# Fitting a minibinder to the aromatic and charged surface of Abitram

This site on Abitram, a protein from Mucorineae, posed a problem of mixed chemistry. Tryptophan, tyrosines and aliphatic side chains offered surface to bury, but a binder had to cover them without leaving nearby hydroxyls and charges unpartnered.

Target sequence: MDEPADYDIKDYSELTKDWNRDPTAYLNRYYSLYYKSVNKESDPLASDVYVRQSPNKICVLGISNPSTDIENIVMNTSLIGEKVKRNTTLCTFENKQGEVIGHVKAEMEGKLLELNDRFKKEGRSLLFNGHHMDTGFIAIILPKTDETKIQLKGYQTAEEYKNSLLASNNNSPILERKSTMCNIS

Starting minibinder, 88 residues: PSREETREAFLEFLREIAEIVRDFVGDRYLEEVERAKDTYEMKELLMLGFKFLDKLFAVAEKEGEEYSLEAARKFIGLSEFARAEIAQ

Predicted structure:
Amino acid sequence: MDEPADYDIKDYSELTKDWNRDPTAYLNRYYSLYYKSVNKESDPLASDVYVRQSPNKICVLGISNPSTDIENIVMNTSLIGEKVKRNTTLCTFENKQGEVIGHVKAEMEGKLLELNDRFKKEGRSLLFNGHHMDTGFIAIILPKTDETKIQLKGYQTAEEYKNSLLASNNNSPILERKSTMCNIS
Amino acid sequence: PSREETREAFLEFLREIAEIVRDFVGDRYLEEVERAKDTYEMKELLMLGFKFLDKLFAVAEKEGEEYSLEAARKFIGLSEFARAEIAQ
Repeated sequence: MDEPADYDIKDYSELTKDWNRDPTAYLNRYYSLYYKSVNKESDPLASDVYVRQSPNKICVLGISNPSTDIENIVMNTSLIGEKVKRNTTLCTFENKQGEVIGHVKAEMEGKLLELNDRFKKEGRSLLFNGHHMDTGFIAIILPKTDETKIQLKGYQTAEEYKNSLLASNNNSPILERKSTMCNIS
Repeated sequence: PSREETREAFLEFLREIAEIVRDFVGDRYLEEVERAKDTYEMKELLMLGFKFLDKLFAVAEKEGEEYSLEAARKFIGLSEFARAEIAQ
């Protein structure tokens, strides 16, 4: 019988070549990234979300554009282990005065496996300097269905989201402007 | 955290993954971490992290949701150490 295949550390040197430019690019090796922009007219406190979906469809959910006014993150921990629906509130955001200034909805159906408990110790720091897109995730959700088109109905691919931001900024007939879309917060 | 604290935290991170996959690779990954702690620079430790994560994802693909949750936790967690290496 052939020996089990095992990986060689040298095969990973190419993954480290671009880390100076983008330390989170490796996430795309395993996860597909989707975004959902919320309708602020119907829910002005709702947060836009991203979802990283694994090959076996586990969903890591976070927010794509955290407000700098967020001081406290209040997780609805009683939901852990329970079913959630698209409109289930996973957490709320408060400013320095203790006022609720936002919330995060699950934006999908599934079983809530985890709310990120690092927020208890590290607080708002997990939402800034790009950390919101990885270590500052909000939740891990077991999907109701493996079919991405149904599970993430209404979501945009990362490419569609990028193009949507470019189209909204570049509709001026006067001048094509260089966009800093990844820094819109 | 200091460079030494970051390195020790990352070595423990690697041991955690090695323990999770132990039923599939035996002690080979744990032994590799112990050799690496005295011989690898942080960049090589990060490459070892990718190796371990690839194995964890391969296990998760075959074994199911418990390992998929662990893979998600560890994969997201690797970014913290990748950022720390770049900052230095």

The binder met the target mainly through its third and fourth helices. Each candidate carried one replacement in the template, meaning the best binder design up to that point. All structures were predicted, and every effect came from comparing computed interfaces rather than from measurement.

## The target's amino-terminal region and Trp19

With M47Y in place, the binder was predicted to underperform the template. Its Met47, in helix 3, had rested against target Ile9, Tyr12 and Ser13. Tyrosine gave up Ser13, reached target Tyr7, Asp8 and Leu15, and hydrogen-bonded to the Asp8 backbone. These wider contacts did not explain the decline, though a rigid ring may have fitted less comfortably than a flexible chain.

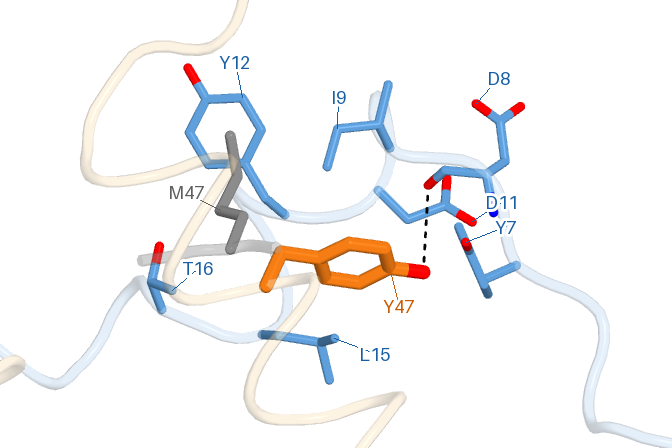
M47Y beside target Tyr7, Asp8, Ile9 and Tyr12, with the old side chain gray, the new one orange and target residues blue. Each close-up shows one of several predicted models, with close polar atoms joined by dashes; some don't hold up in repeat predictions, and the text doesn't count them.

The computed effect of L48A on binding was strongly unfavorable. Binder Leu48 had only grazed target Ile9, yet the alanine variant could not be placed reliably on the target. So slight a contact could hardly account for this, and leucine may instead have supported the binder's own fold.

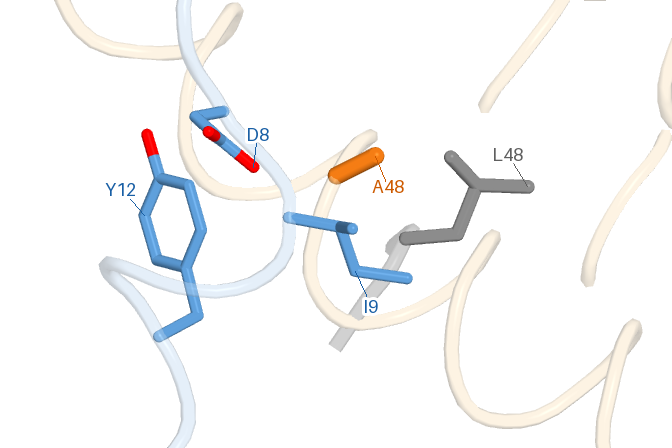
L48A, laid onto the template's pose, near target Asp8, Ile9 and Tyr12.

The L46I variant's predicted affinity for the target increased, and it became the template. Both side chains lay against target Trp19 from helix 3. Isoleucine branches closer to the backbone than leucine and perhaps fitted the indole ring more closely, but the unchanged partner left the cause uncertain.

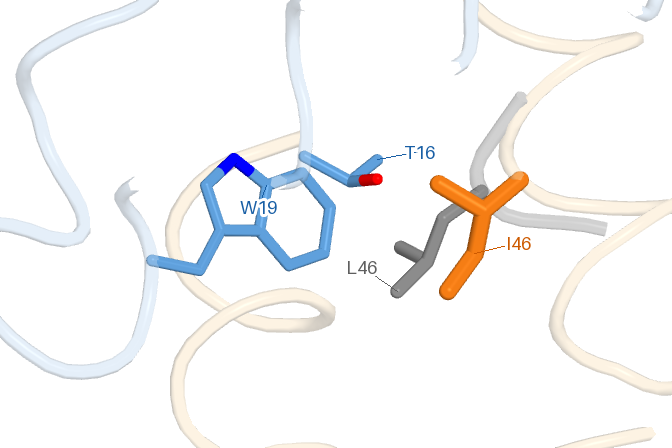
L46I beside target Thr16 and Trp19.

L78V proved highly unfavorable for the modelled pairing with the target. Binder Leu78, in helix 4, had leaned on target Tyr26, while valine touched both that ring and target Trp19. No partner was lost, so the contacts gave no clear reason. Valine's shorter reach and lower helix propensity were possible causes.

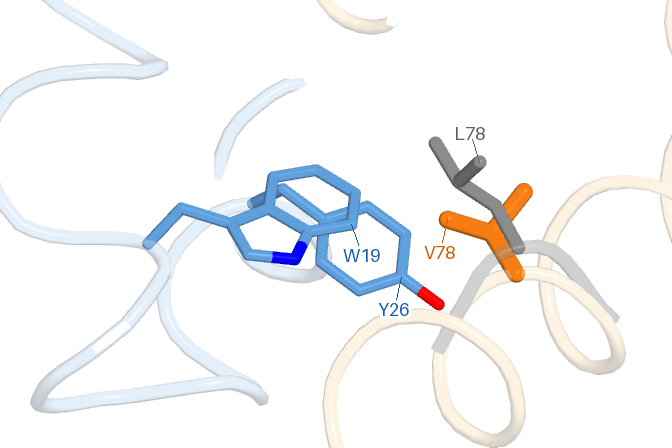
L78V with target Trp19 and Tyr26.

## Helix 4 along the target's strands and loops

With L69E, the binder was expected to bind less well than the template. Its Leu69 had covered Leu113 and Ile140 on the target's strands. Glutamate kept both contacts but brought a negative charge close to target Glu114. Repulsion, together with the cost of drawing a carboxylate out of water, probably explained the loss.

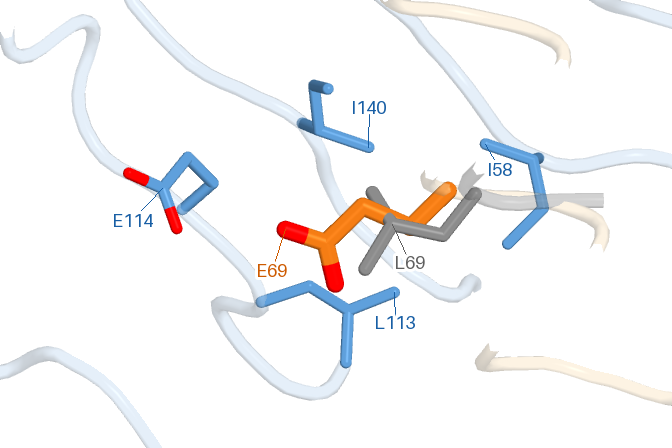
L69E among target Leu113, Glu114 and Ile140.

For R83M, the predicted effect on binding was severely unfavorable. Binder Arg83 had lain against target Pro23 and His131, hydrogen-bonded to the backbones of Asn129 and Gly130, and formed a salt bridge with Asp134. Methionine touched only target Leu27, and binder Phe75 also lost its contacts with target Tyr26. A long side chain apparently could not substitute for the charge and hydrogen-bond donors of a guanidinium group.

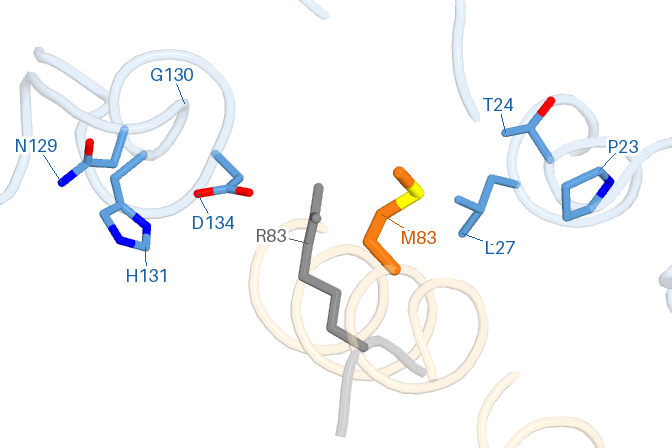
R83M near target Pro23, Leu27, Gly130 and Asp134.

The A72I variant's computed affinity decreased. Binder Ala72 had made a backbone hydrogen bond to target Tyr31, whereas isoleucine pressed against target Tyr31, Ile58 and Ile140. Nearby, binder Glu65 and Ser68 parted from target Leu142 and Ile58, respectively. The extra bulk may have wedged this end of helix 4 away from the strands.

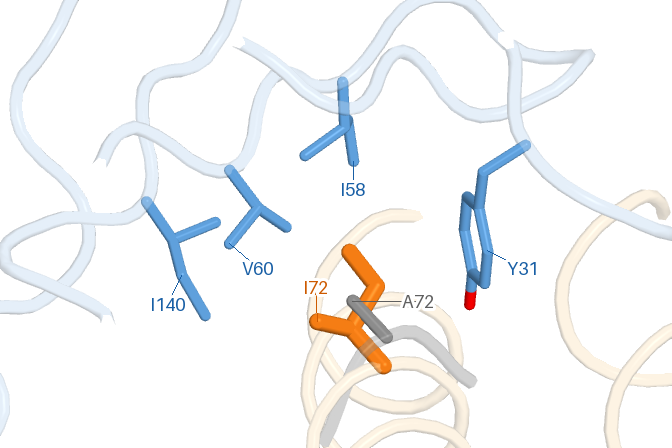
A72I facing target Tyr31, Ile58, Val60 and Ile140.

R83Q was unfavorable for predicted binding to the target. Glutamine merely brushed target Pro23 and Asp134, reproducing neither arginine's salt bridge nor its hydrogen bonds to the target backbone. An amide can donate hydrogen bonds, but this neutral side chain was probably too short to engage the loop.

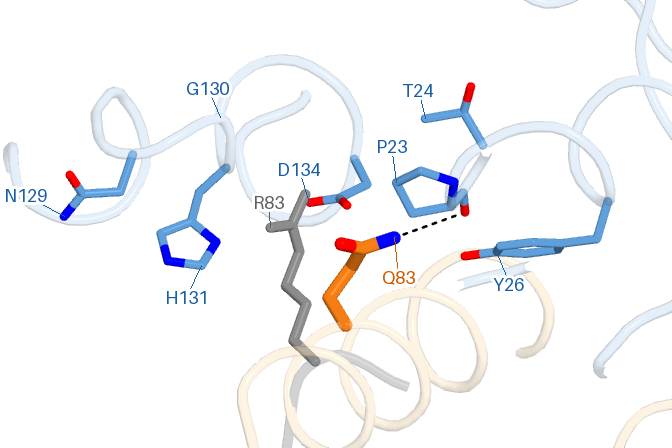
R83Q near target Pro23, Asn129, Gly130 and Asp134.

## Charged contacts and the loop before helix 3

Carrying D54W, the binder fell below the template in predicted affinity. Its Asp54, in helix 3, had hydrogen-bonded to target Tyr12 and Tyr30 and paired with the charge of Arg29. Tryptophan exchanged that network for packing against target Pro4 and Tyr30, while binder Phe50 lost target Leu15 and Trp19. These tyrosines seemed better served by an acceptor for their hydroxyls than by another ring.

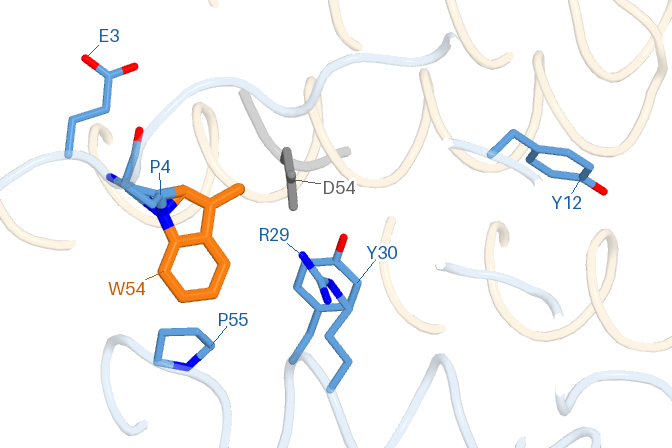
D54W among target Pro4, Tyr12, Arg29 and Tyr30.

The modelled effect of R83V on binding was sharply unfavorable. Valine made no lasting contact where arginine had engaged target Pro23 and the loop from Asn129 to Asp134. Methionine, glutamine and valine all lacked arginine's charge and reach, which suggested a shared cause. Glutamine's polarity may have made it the least damaging.

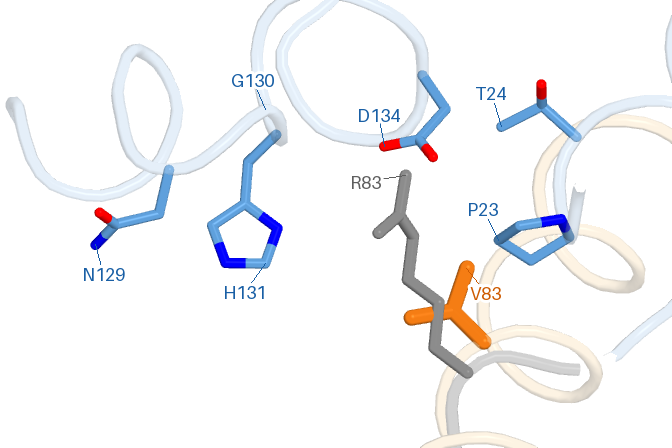
R83V near target Pro23, Gly130, His131 and Asp134.

The Y40E variant's predicted affinity dropped steeply. Tyr40, in a binder loop, had rested on target Ile9. Glutamate found no stable partner, and the binder shifted on the target. The ring may have helped set the binder's orientation, although its removal could not be separated from the effect of adding a charge.

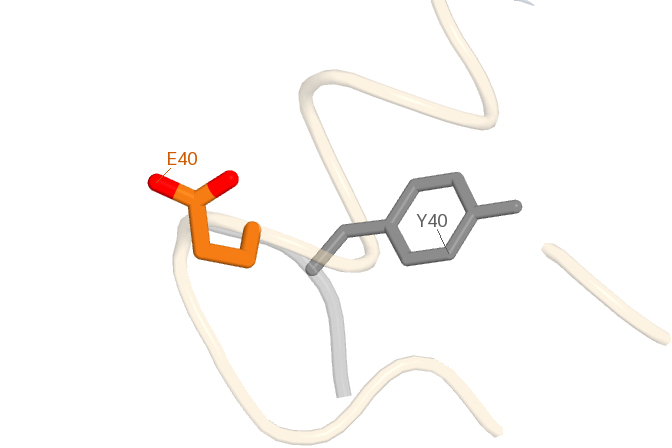
Y40E, with the old binder laid onto the new pose and no target residue close enough to be drawn.

## The middle of helix 4

F75S was favorable for computed binding and joined L46I in the template. Binder Phe75 had sat among target Tyr26, Leu27, Tyr30 and Tyr31. Serine surrendered that packing, kept the backbone hydrogen bond to Tyr26 and added a hydrogen bond to Tyr31. Contacts also changed elsewhere: binder Lys43 and Ile46 reached target Tyr12 as binder Lys51 left it, and binder Leu53 met target Tyr30. A small hydroxyl-bearing residue may have relieved crowding while satisfying a tyrosine.

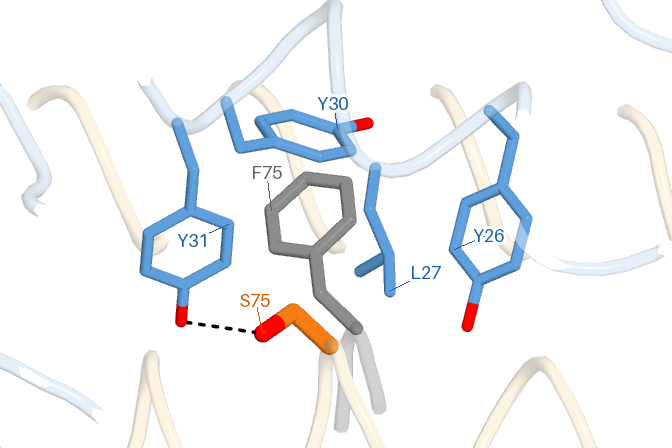
F75S among target Tyr26, Leu27, Tyr30 and Tyr31.

With G77E in place, the binder appeared to match the template in predicted affinity, and the replacement was not kept. Neither glycine nor glutamate touched the target consistently, so the new charge probably remained in solvent.

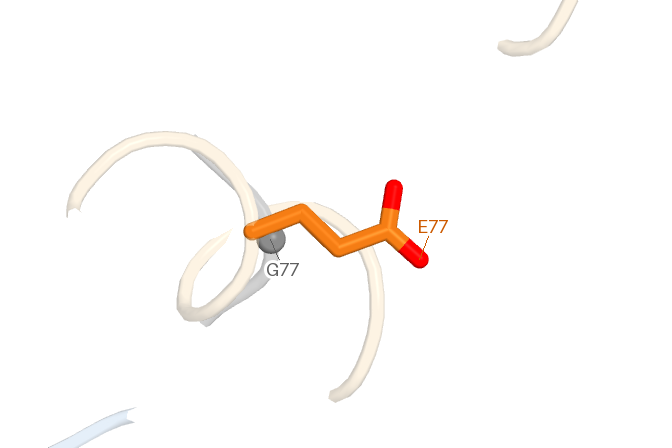
G77E, with no target residue near enough to be shown.

The computed effect of E80Q on binding was essentially null, so the template retained Glu80. Glutamate had formed a salt bridge with target Arg118 and touched Thr135, while glutamine hydrogen-bonded to the same arginine. A neutral polar partner seemed sufficient here, in contrast to binder position 83.

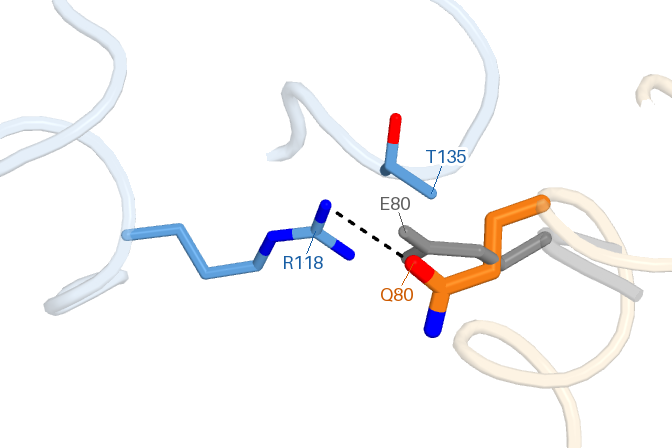
E80Q beside target Arg118 and Thr135.

## Around target Tyr12 and Tyr26

The M47L variant's predicted affinity was maintained, and methionine stayed. In this template, binder Met47 touched target Ile9 and Tyr12. Leucine kept both and added target Tyr7, Asp8 and Asp11 without evident benefit. Taken with M47Y, this suggested that aliphatic character mattered more here than reaching additional neighbors.

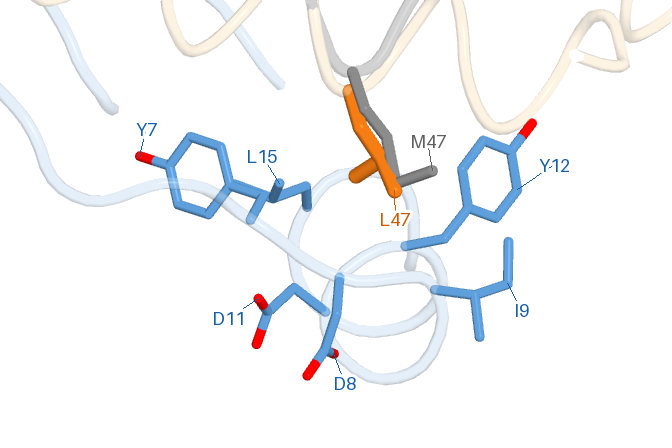
M47L near target Tyr7, Asp8, Ile9, Asp11 and Tyr12.

S79G had no appreciable effect on modelled binding and was not carried forward. Binder Ser79 had nestled against target Tyr26 and Asp134, hydrogen-bonding to the latter. Glycine preserved only the backbone hydrogen bond to Tyr26. The serine's bond to Asp134 may have done little more than repay the cost of displacing water.

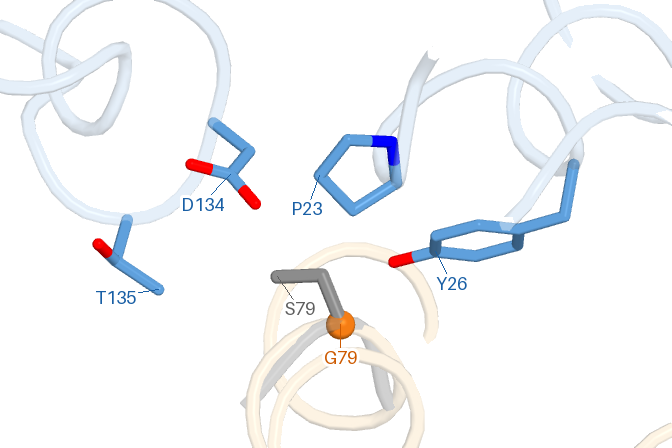
S79G with target Pro23, Tyr26, Asp134 and Thr135.

With A82I in place, the binder was predicted to outbind the template, and the replacement was kept. Its Ala82, in helix 4, had touched only target Trp19, whereas isoleucine also reached Pro23 and Tyr26. Binder Lys43 moved from target Tyr12 to Thr16 and Trp19, and binder Tyr40 regained target Ile9, a contact lost with F75S. Isoleucine probably filled spare hydrophobic space, which the same replacement at position 72 seemed not to find.

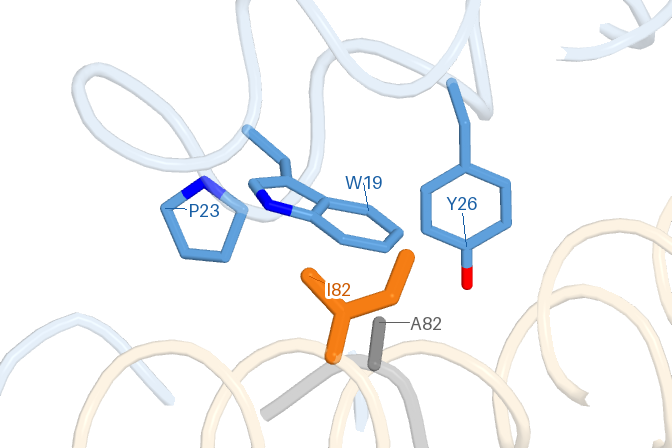
A82I against target Trp19, Pro23 and Tyr26.

## The interface as a whole

The best design combined L46I, F75S and A82I. Its predicted binding was far better than that of the starting design, and its interface was modelled with confidence.

Final sequence: PSREETREAFLEFLREIAEIVRDFVGDRYLEEVERAKDTYEMKELIMLGFKFLDKLFAVAEKEGEEYSLEAARKSIGLSEFIRAEIAQ

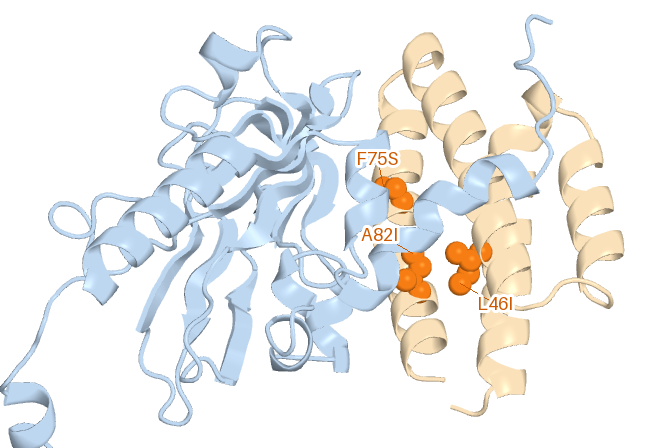
The whole final complex, with the target pale blue, the binder pale orange and the side chains changed by L46I, F75S and A82I as orange spheres.

The predictions favored a binder that covered target Trp19 and Tyr26 with well-fitted hydrophobic side chains: isoleucine at 46 and 82, and leucine at 78. Binder Phe50, Phe57, Ile76 and Ile86 extended the nonpolar face but were never varied. Leucine was preferred at binder positions 48 and 69, tyrosine at 40, and methionine or leucine at 47. Near target Tyr31, small residues fared better, with alanine at 72 and serine at 75.

The favored polar anchors were binder Asp54, facing target Tyr12, Arg29 and Tyr30, and binder Arg83, facing target Asp134 and the adjacent loop backbone. Binder positions 77, 79 and 80 tolerated the replacements tried. The predictions argued against giving up either anchor, placing glutamate at 40 or 69, shortening the leucines at 48 or 78, and putting bulky side chains at 72 or 75 or a tyrosine at 47.